Designing a minibinder against the FMN reductase RutF

A tryptophan was the landmark of this site on the FMN reductase (NADH) RutF. Its broad indole ring projected from a helix, with hydrophobic side chains and acidic loops nearby. The binder, a 63-residue miniprotein, faced it with a sheet of four strands.

The target sequence was: MDAIANFDALVAAADAPIYVVTVATESERAGCVVGFASQVGIEPRRFLVCVSELNHTYRVVAGATHVAVHLVDSGSRALAQLFGAETGDDIDKFTWCRWHHGPDGVVVLDEAAAWFSGRILERHDFGDHMGLLLEPLGGPKPTEGTTGLRYSDLADLTPGHPA

The starting design was: MRRKIGDYEAEVRRDRGRLMFIALLEDKKGRAKPYVLFSEPGEDEEALIKRAEKEIKEILENQ

In silico complex, binder last:
């Protein structure tokens, strides 16, 4: 019996949603696909996103107070591919997409299906990922019928390395 | 490195064990959308670019 393999199979079967998280400071901006994210409280509303310590976004978020969390769907698949690539230092992803500043200076990706801004309340070291506990602050109402991409879509989007 | 392919600026980069073609496409209304294509196993840069150009042509023709 291989408990780790069984755990991996369970997680794969659940097939969690993915998001694109963006962050900015006064001097720089970054973003990445996240696969470890979920609502973690109802009252008050709380959302957790986890950023890999190997990701450039991990370094930028240390100086940030707010993030934007984006839902990506089949119509914005290229955003997930772009932000899931491991090219942060070698390419400015923000030259390859349209974006604008939202509330509190967060970076909003124009082609995302929906988004919300969040205030970072706490940062948690989970080993190879940092968890950002967020207070959701708002965003547009998603179009009815919008369905986000799932973790299983990452194999086609960013083969070789999950977020 | 950026390069011009037809009317579009594009870049091909290595992403882990494969090539990644990136471009920013404009529709007829001037709205810009990213386009990304990853190489298939064994596909070199020239072949990837050809495949991307074919897909982009189809995308733009269906506007």
């Amino acid at each position: 019996m291989d408990a780790i393999a069984n755990f991996d199979a369970l997680v794969a079967a659940a097939d969690a949603p993915i998001y694109v998280v963006t962050v900015a400071t006064e001097s720089e901006r970054a973003g990445c696909v996240v696969g470890f994210a979920s609502q973690v409280g109802i009252e008050p509303r709380r959302f957790l996103v986890c950023v890999s310590e190997l990701n450039h976004t991990y370094r930028v978020v240390a100086g940030a107070t707010h993030v934007a969390v984006h839902l990506v769907d089949s119509g914005s698949r290229a955003l997930a591919q772009l932000f899931g690539a491991e090219t942060g230092d070698d390419i400015d992803k923000f030259t390859w997409c349209r974006w604008h500043h939202g509330p509190d200076g967060v970076v909003v990706l124009d082609e995302a299906a929906a988004w919300f801004s969040g205030r970072i309340l706490e940062r948690h070291d989970f080993g190879d990922h940092m968890g950002l506990l967020l207070e959701p602050l708002g965003g547009p109402k998603p179009t009815e019928g919008t369905t986000g991409l799932r973790y299983s879509d990452l194999a086609d989007l960013t083969p070789g390395h999950p977020a | 490195m950026r390069r011009k392919i037809g009317d579009y600026e594009a870049e091909v980069r290595r992403d882990r064990g494969r090539l990644m073609f990136i471009a920013l496409l404009e529709d007829k209304k001037g709205r810009a959308k990213p386009y990304v294509l990853f190489s298939e196993p064994g596909e070199d840069e020239e072949a990837l670019i050809k495949r991307a150009e074919k897909e982009i042509k189809e995308i733009l023709e269906n506007q």

Every structure and every effect on binding described here came from computation, and none was measured.

At the outset, the binder's second and third strands lay across that tryptophan, target Trp96, and its fourth ran along the helix carrying target Leu82. Each candidate made one mutation in the running best, initially the starting design.

We began with A32Q, on the fourth strand, which left predicted affinity about the same. Glutamine leaned against target Arg98 just as alanine had, so the longer, polar side chain found no new partner. We kept alanine.

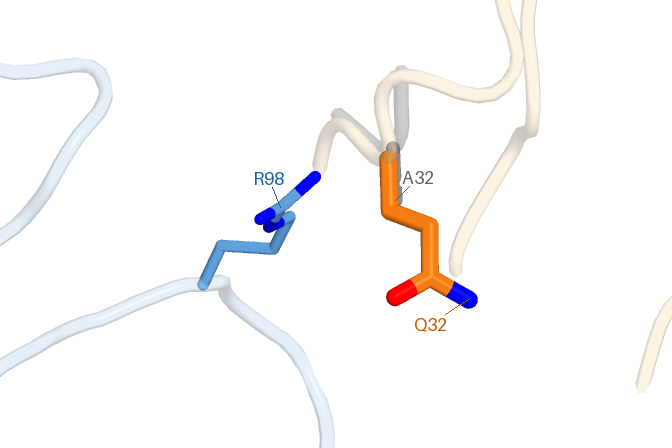
A32Q beside target Arg98, with the old side chain in gray, the new one in orange and the target in blue. The close-ups each come from a single predicted structure, whose polar contacts are dashed; the text follows the consensus of the predictions, so the two can differ.

I22M, on the third strand, gave a better predicted binder. Isoleucine had touched target Ile91 and Trp96, and methionine kept both while reaching Leu82 as well. Its longer, unbranched chain probably fitted this hydrophobic patch more fully. This became the running best.

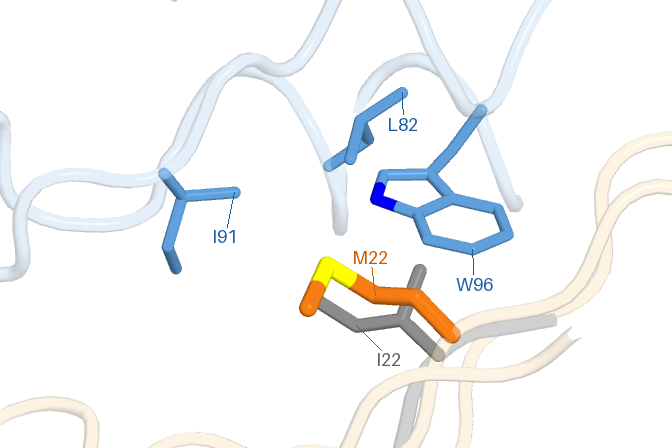
I22M with target Leu82, Ile91 and Trp96.

D15S, on the second strand, scored level with the running best. Serine preserved aspartate's hydrogen bond to the backbone of target Glu86 but gave up contact with Ala85. The negative charge seemed dispensable, though removing it earned nothing, and aspartate stayed.

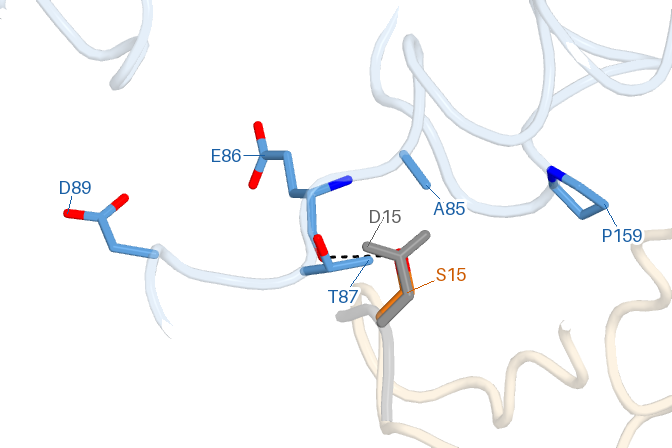
D15S near target Ala85 and Glu86.

With R2L, on the first strand, predicted affinity again held steady. Both side chains rested against target Trp96, which suggested that leucine could stand in for arginine's hydrocarbon stem. Arginine remained.

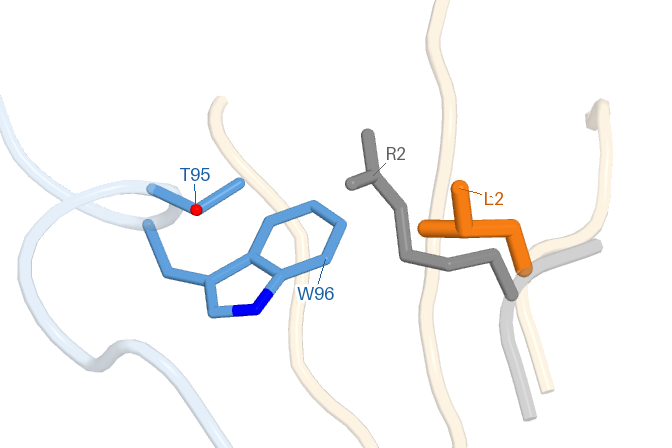
R2L beside target Thr95 and Trp96.

M22L produced a poorer predicted binder. Leucine still met target Ile91 and Trp96 but, like the original isoleucine, fell short of Leu82. Being hydrophobic was apparently not enough without methionine's reach.

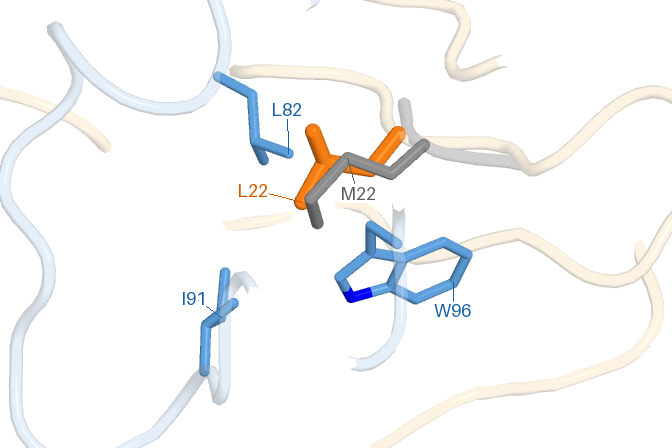
M22L with target Leu82, Ile91 and Trp96.

P34M, on the fourth strand, was expected to reduce affinity sharply. Proline had nestled against target Cys97 and Glu111, whereas methionine turned to Ala78 and Leu82. Binder Met22 lost its own contact with Leu82, and binder Arg31 came close to the similarly charged target Arg98. The bulkier residue may have crowded the interface out of its earlier arrangement.

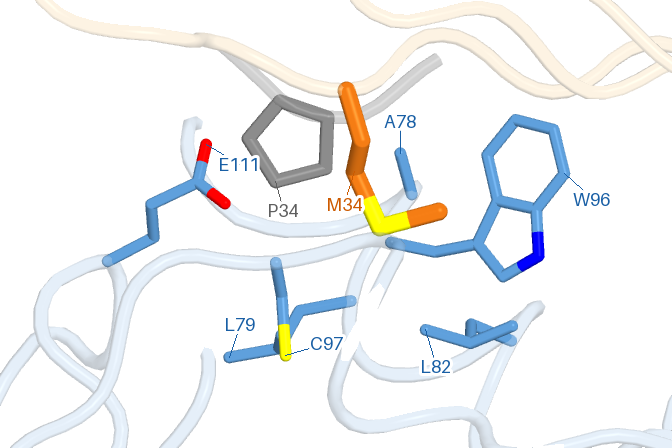
P34M among target Ala78, Leu82, Cys97 and Glu111.

R13A, on the second strand, was expected to enhance affinity. Arginine had formed a salt bridge with target Asp90 in the starting design, but in the running best it only touched Ile91, and alanine did that too. Binder Leu24 gained contact with target Arg98, and binder Pro34 with target Leu79. Perhaps shedding a long, unpaired charge let the sheet settle. The running best now carried I22M and R13A.

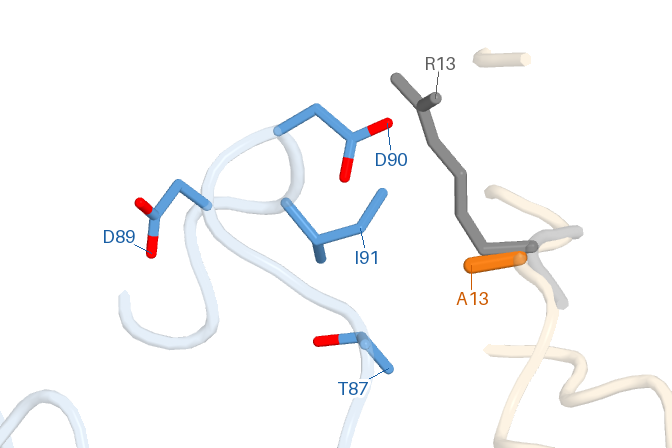
R13A near target Asp90 and Ile91.

M22Q scored far below that design. Glutamine held on to target Trp96 but lost Leu82 and Ile91, and binder Ala13 and Met20 also slipped away from the patch. Glutamine is nearly methionine's length, so the likely trouble was a polar amide among hydrocarbon side chains.

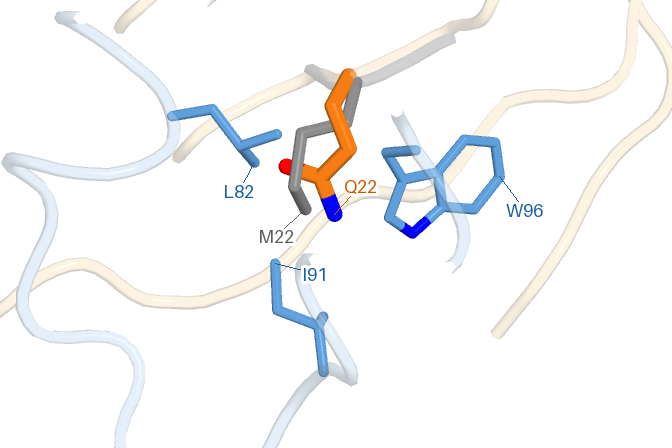
M22Q with target Leu82, Ile91 and Trp96.

Predicted affinity was lower with R18Y, on the third strand. Arginine had donated a hydrogen bond to the backbone of target Asp156, while tyrosine simply lay against Gly160. The ring appeared to be a poor trade for that polar link to the target's tail.

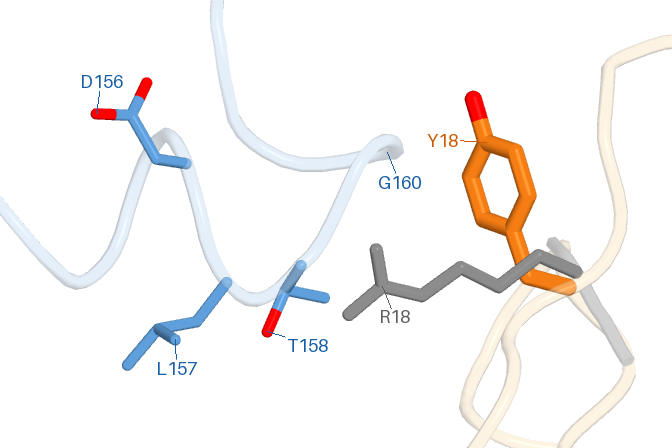
R18Y near target Asp156 and Gly160.

D15H was expected to be a weaker binder. Histidine retained aspartate's contacts with target Ala85 and Glu86, touched Thr158 and added a hydrogen bond to the backbone of Pro159, while binder Arg16 lost Thr158. These contacts did not explain the decline, a reminder that a busier interface need not be a better one.

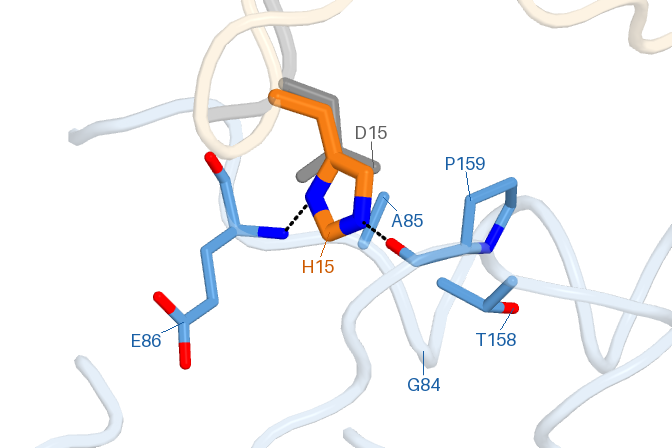
D15H with target Ala85, Glu86, Thr158 and Pro159.

A23P, on the third strand, made a much poorer predicted binder. Alanine and proline alike only grazed target Trp96, so the cause probably lay within the binder. Proline lacks the backbone amide hydrogen used to pair strands, and it could have distorted the one presenting Met22 and Leu24.

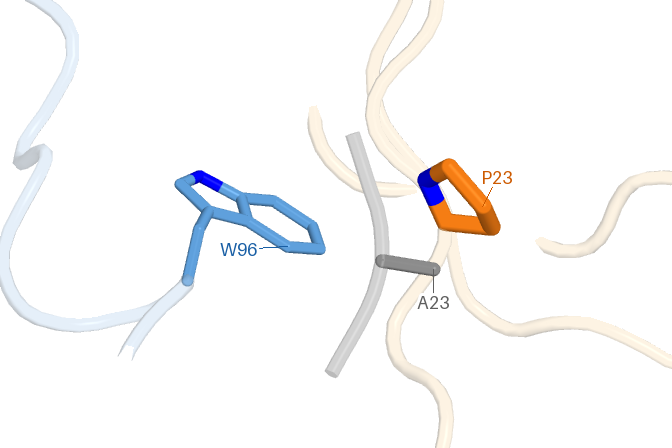
A23P near target Trp96.

With M22R, predicted affinity was far lower. Arginine stayed against target Trp96 and formed a salt bridge with Asp89, but abandoned Leu82 and Ile91. Binder Glu11 and Ala13 lost Ile91 too, and Glu11 drew near the negative charge of target Asp92. The new ion pair evidently could not repay the lost hydrophobic contact.

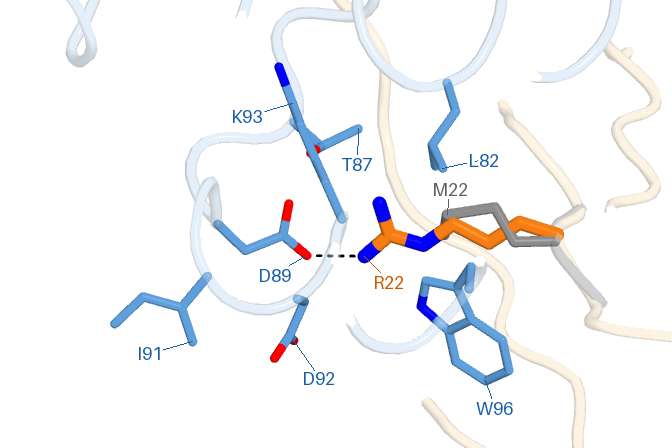
M22R among target Leu82, Asp89, Ile91 and Trp96.

A23E scored below the running best. Glutamate, like alanine, hardly met the target, yet binder Glu9 lost contact with target Trp96, and binder Ala13 with target Ile91. Strands alternate their side chains, so this one presumably pointed into the binder's own fold, where a larger, charged group could disturb the sheet.

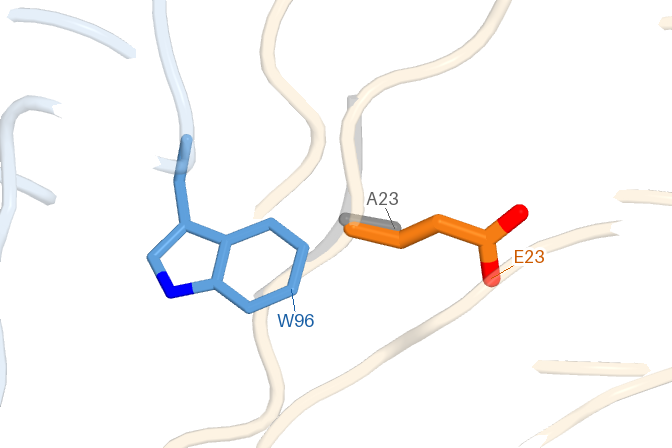
A23E near target Trp96.

R16K, in the loop between the second and third strands, made no appreciable difference to predicted affinity. Lysine maintained the salt bridge with target Glu86 and let go of Thr158. Either positive side chain seemed to serve, and we retained arginine.

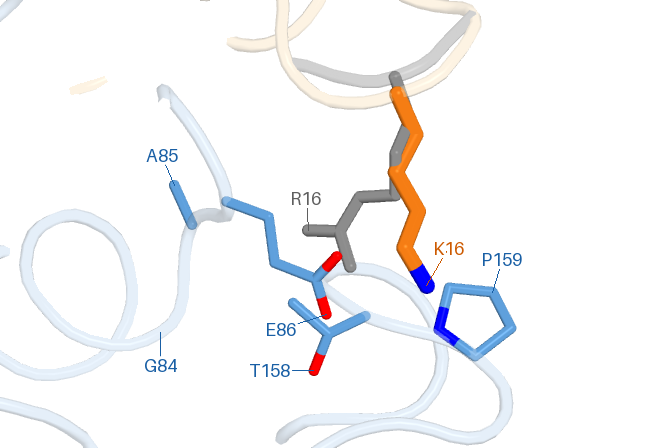
R16K near target Glu86 and Thr158.

E11W, on the second strand, was expected to be a much weaker binder. Tryptophan touched target Ile91 and Trp96, as glutamate had, but the hydrogen bond to Trp96 vanished, along with binder Glu9's contact there. A carboxylate can accept a hydrogen bond from an indole, and a second bulky ring was probably no substitute.

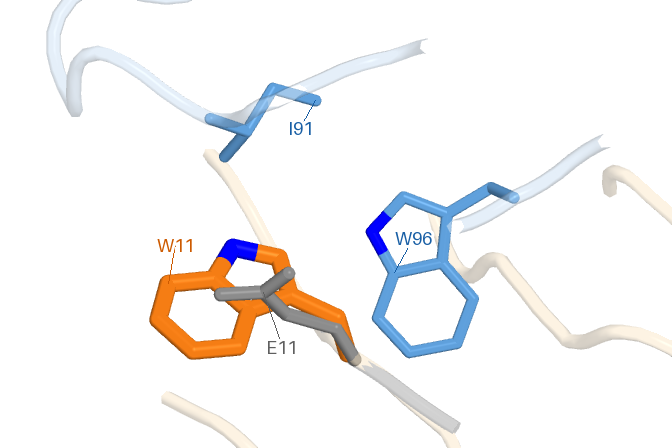
E11W with target Ile91 and Trp96.

P34T gave a better predicted binder. Proline had sat against target Leu79, Cys97 and Glu111. Threonine instead touched Ala78 and hydrogen bonded to the backbone of Trp96, and both its side chain and its backbone bonded to Glu111. Neighboring binder Lys33 gained a hydrogen bond to the backbone of target Gly75. Methionine had also freed the backbone amide without benefit, so threonine's small size and hydroxyl probably mattered. This became the running best.

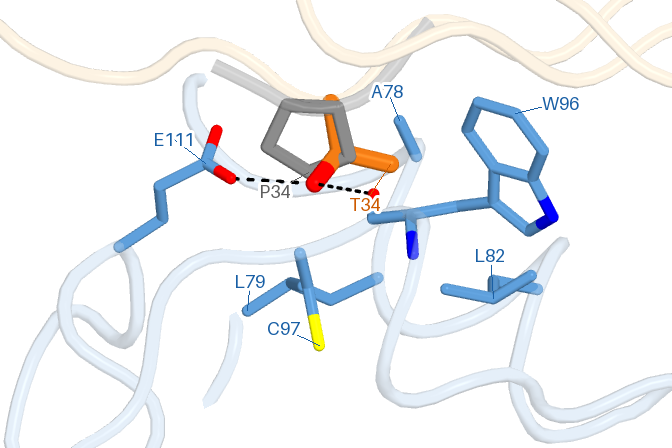
P34T among target Ala78, Leu79, Trp96, Cys97 and Glu111.

The best design overall thus combined I22M, R13A and P34T. It scored far above the starting design, and its interface was modelled with confidence.

Its sequence was: MRRKIGDYEAEVARDRGRLMFMALLEDKKGRAKTYVLFSEPGEDEEALIKRAEKEIKEILENQ

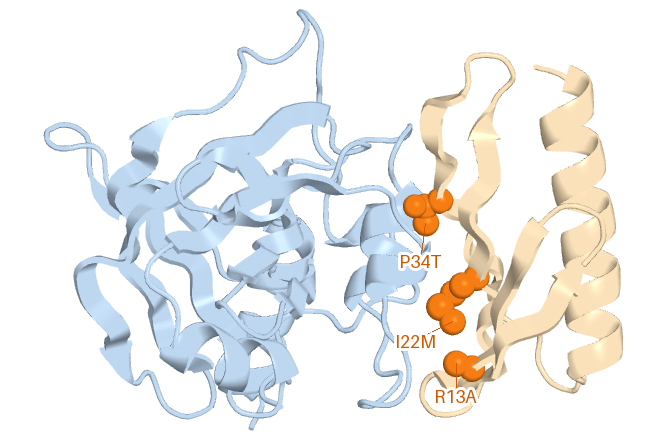
The whole final complex, with the target in pale blue, the binder in pale orange and the side chains that differ from the start as orange spheres.

So what did this target want? The predictions favored a long, flexible, hydrophobic side chain at binder position 22, spanning target Leu82, Ile91 and Trp96, with binder Met20, Leu24 and Val36 covering the surroundings. Around that center they favored specific polar partners: glutamate at binder position 11 for target Trp96, threonine at 34 for the target's Trp96 backbone and Glu111, and arginine over tyrosine at 18. Alanine was preferred at binder positions 13 and 23, aspartate or serine served at 15, and arginine or lysine at 16 paired with target Glu86. Binder positions 2 and 32 tolerated the mutations tried.

The predictions argued against branched, polar or charged residues at binder position 22, added bulk at 11, 15 and 34, and proline or glutamate at 23, in the middle of the strand that carried the hydrophobic center.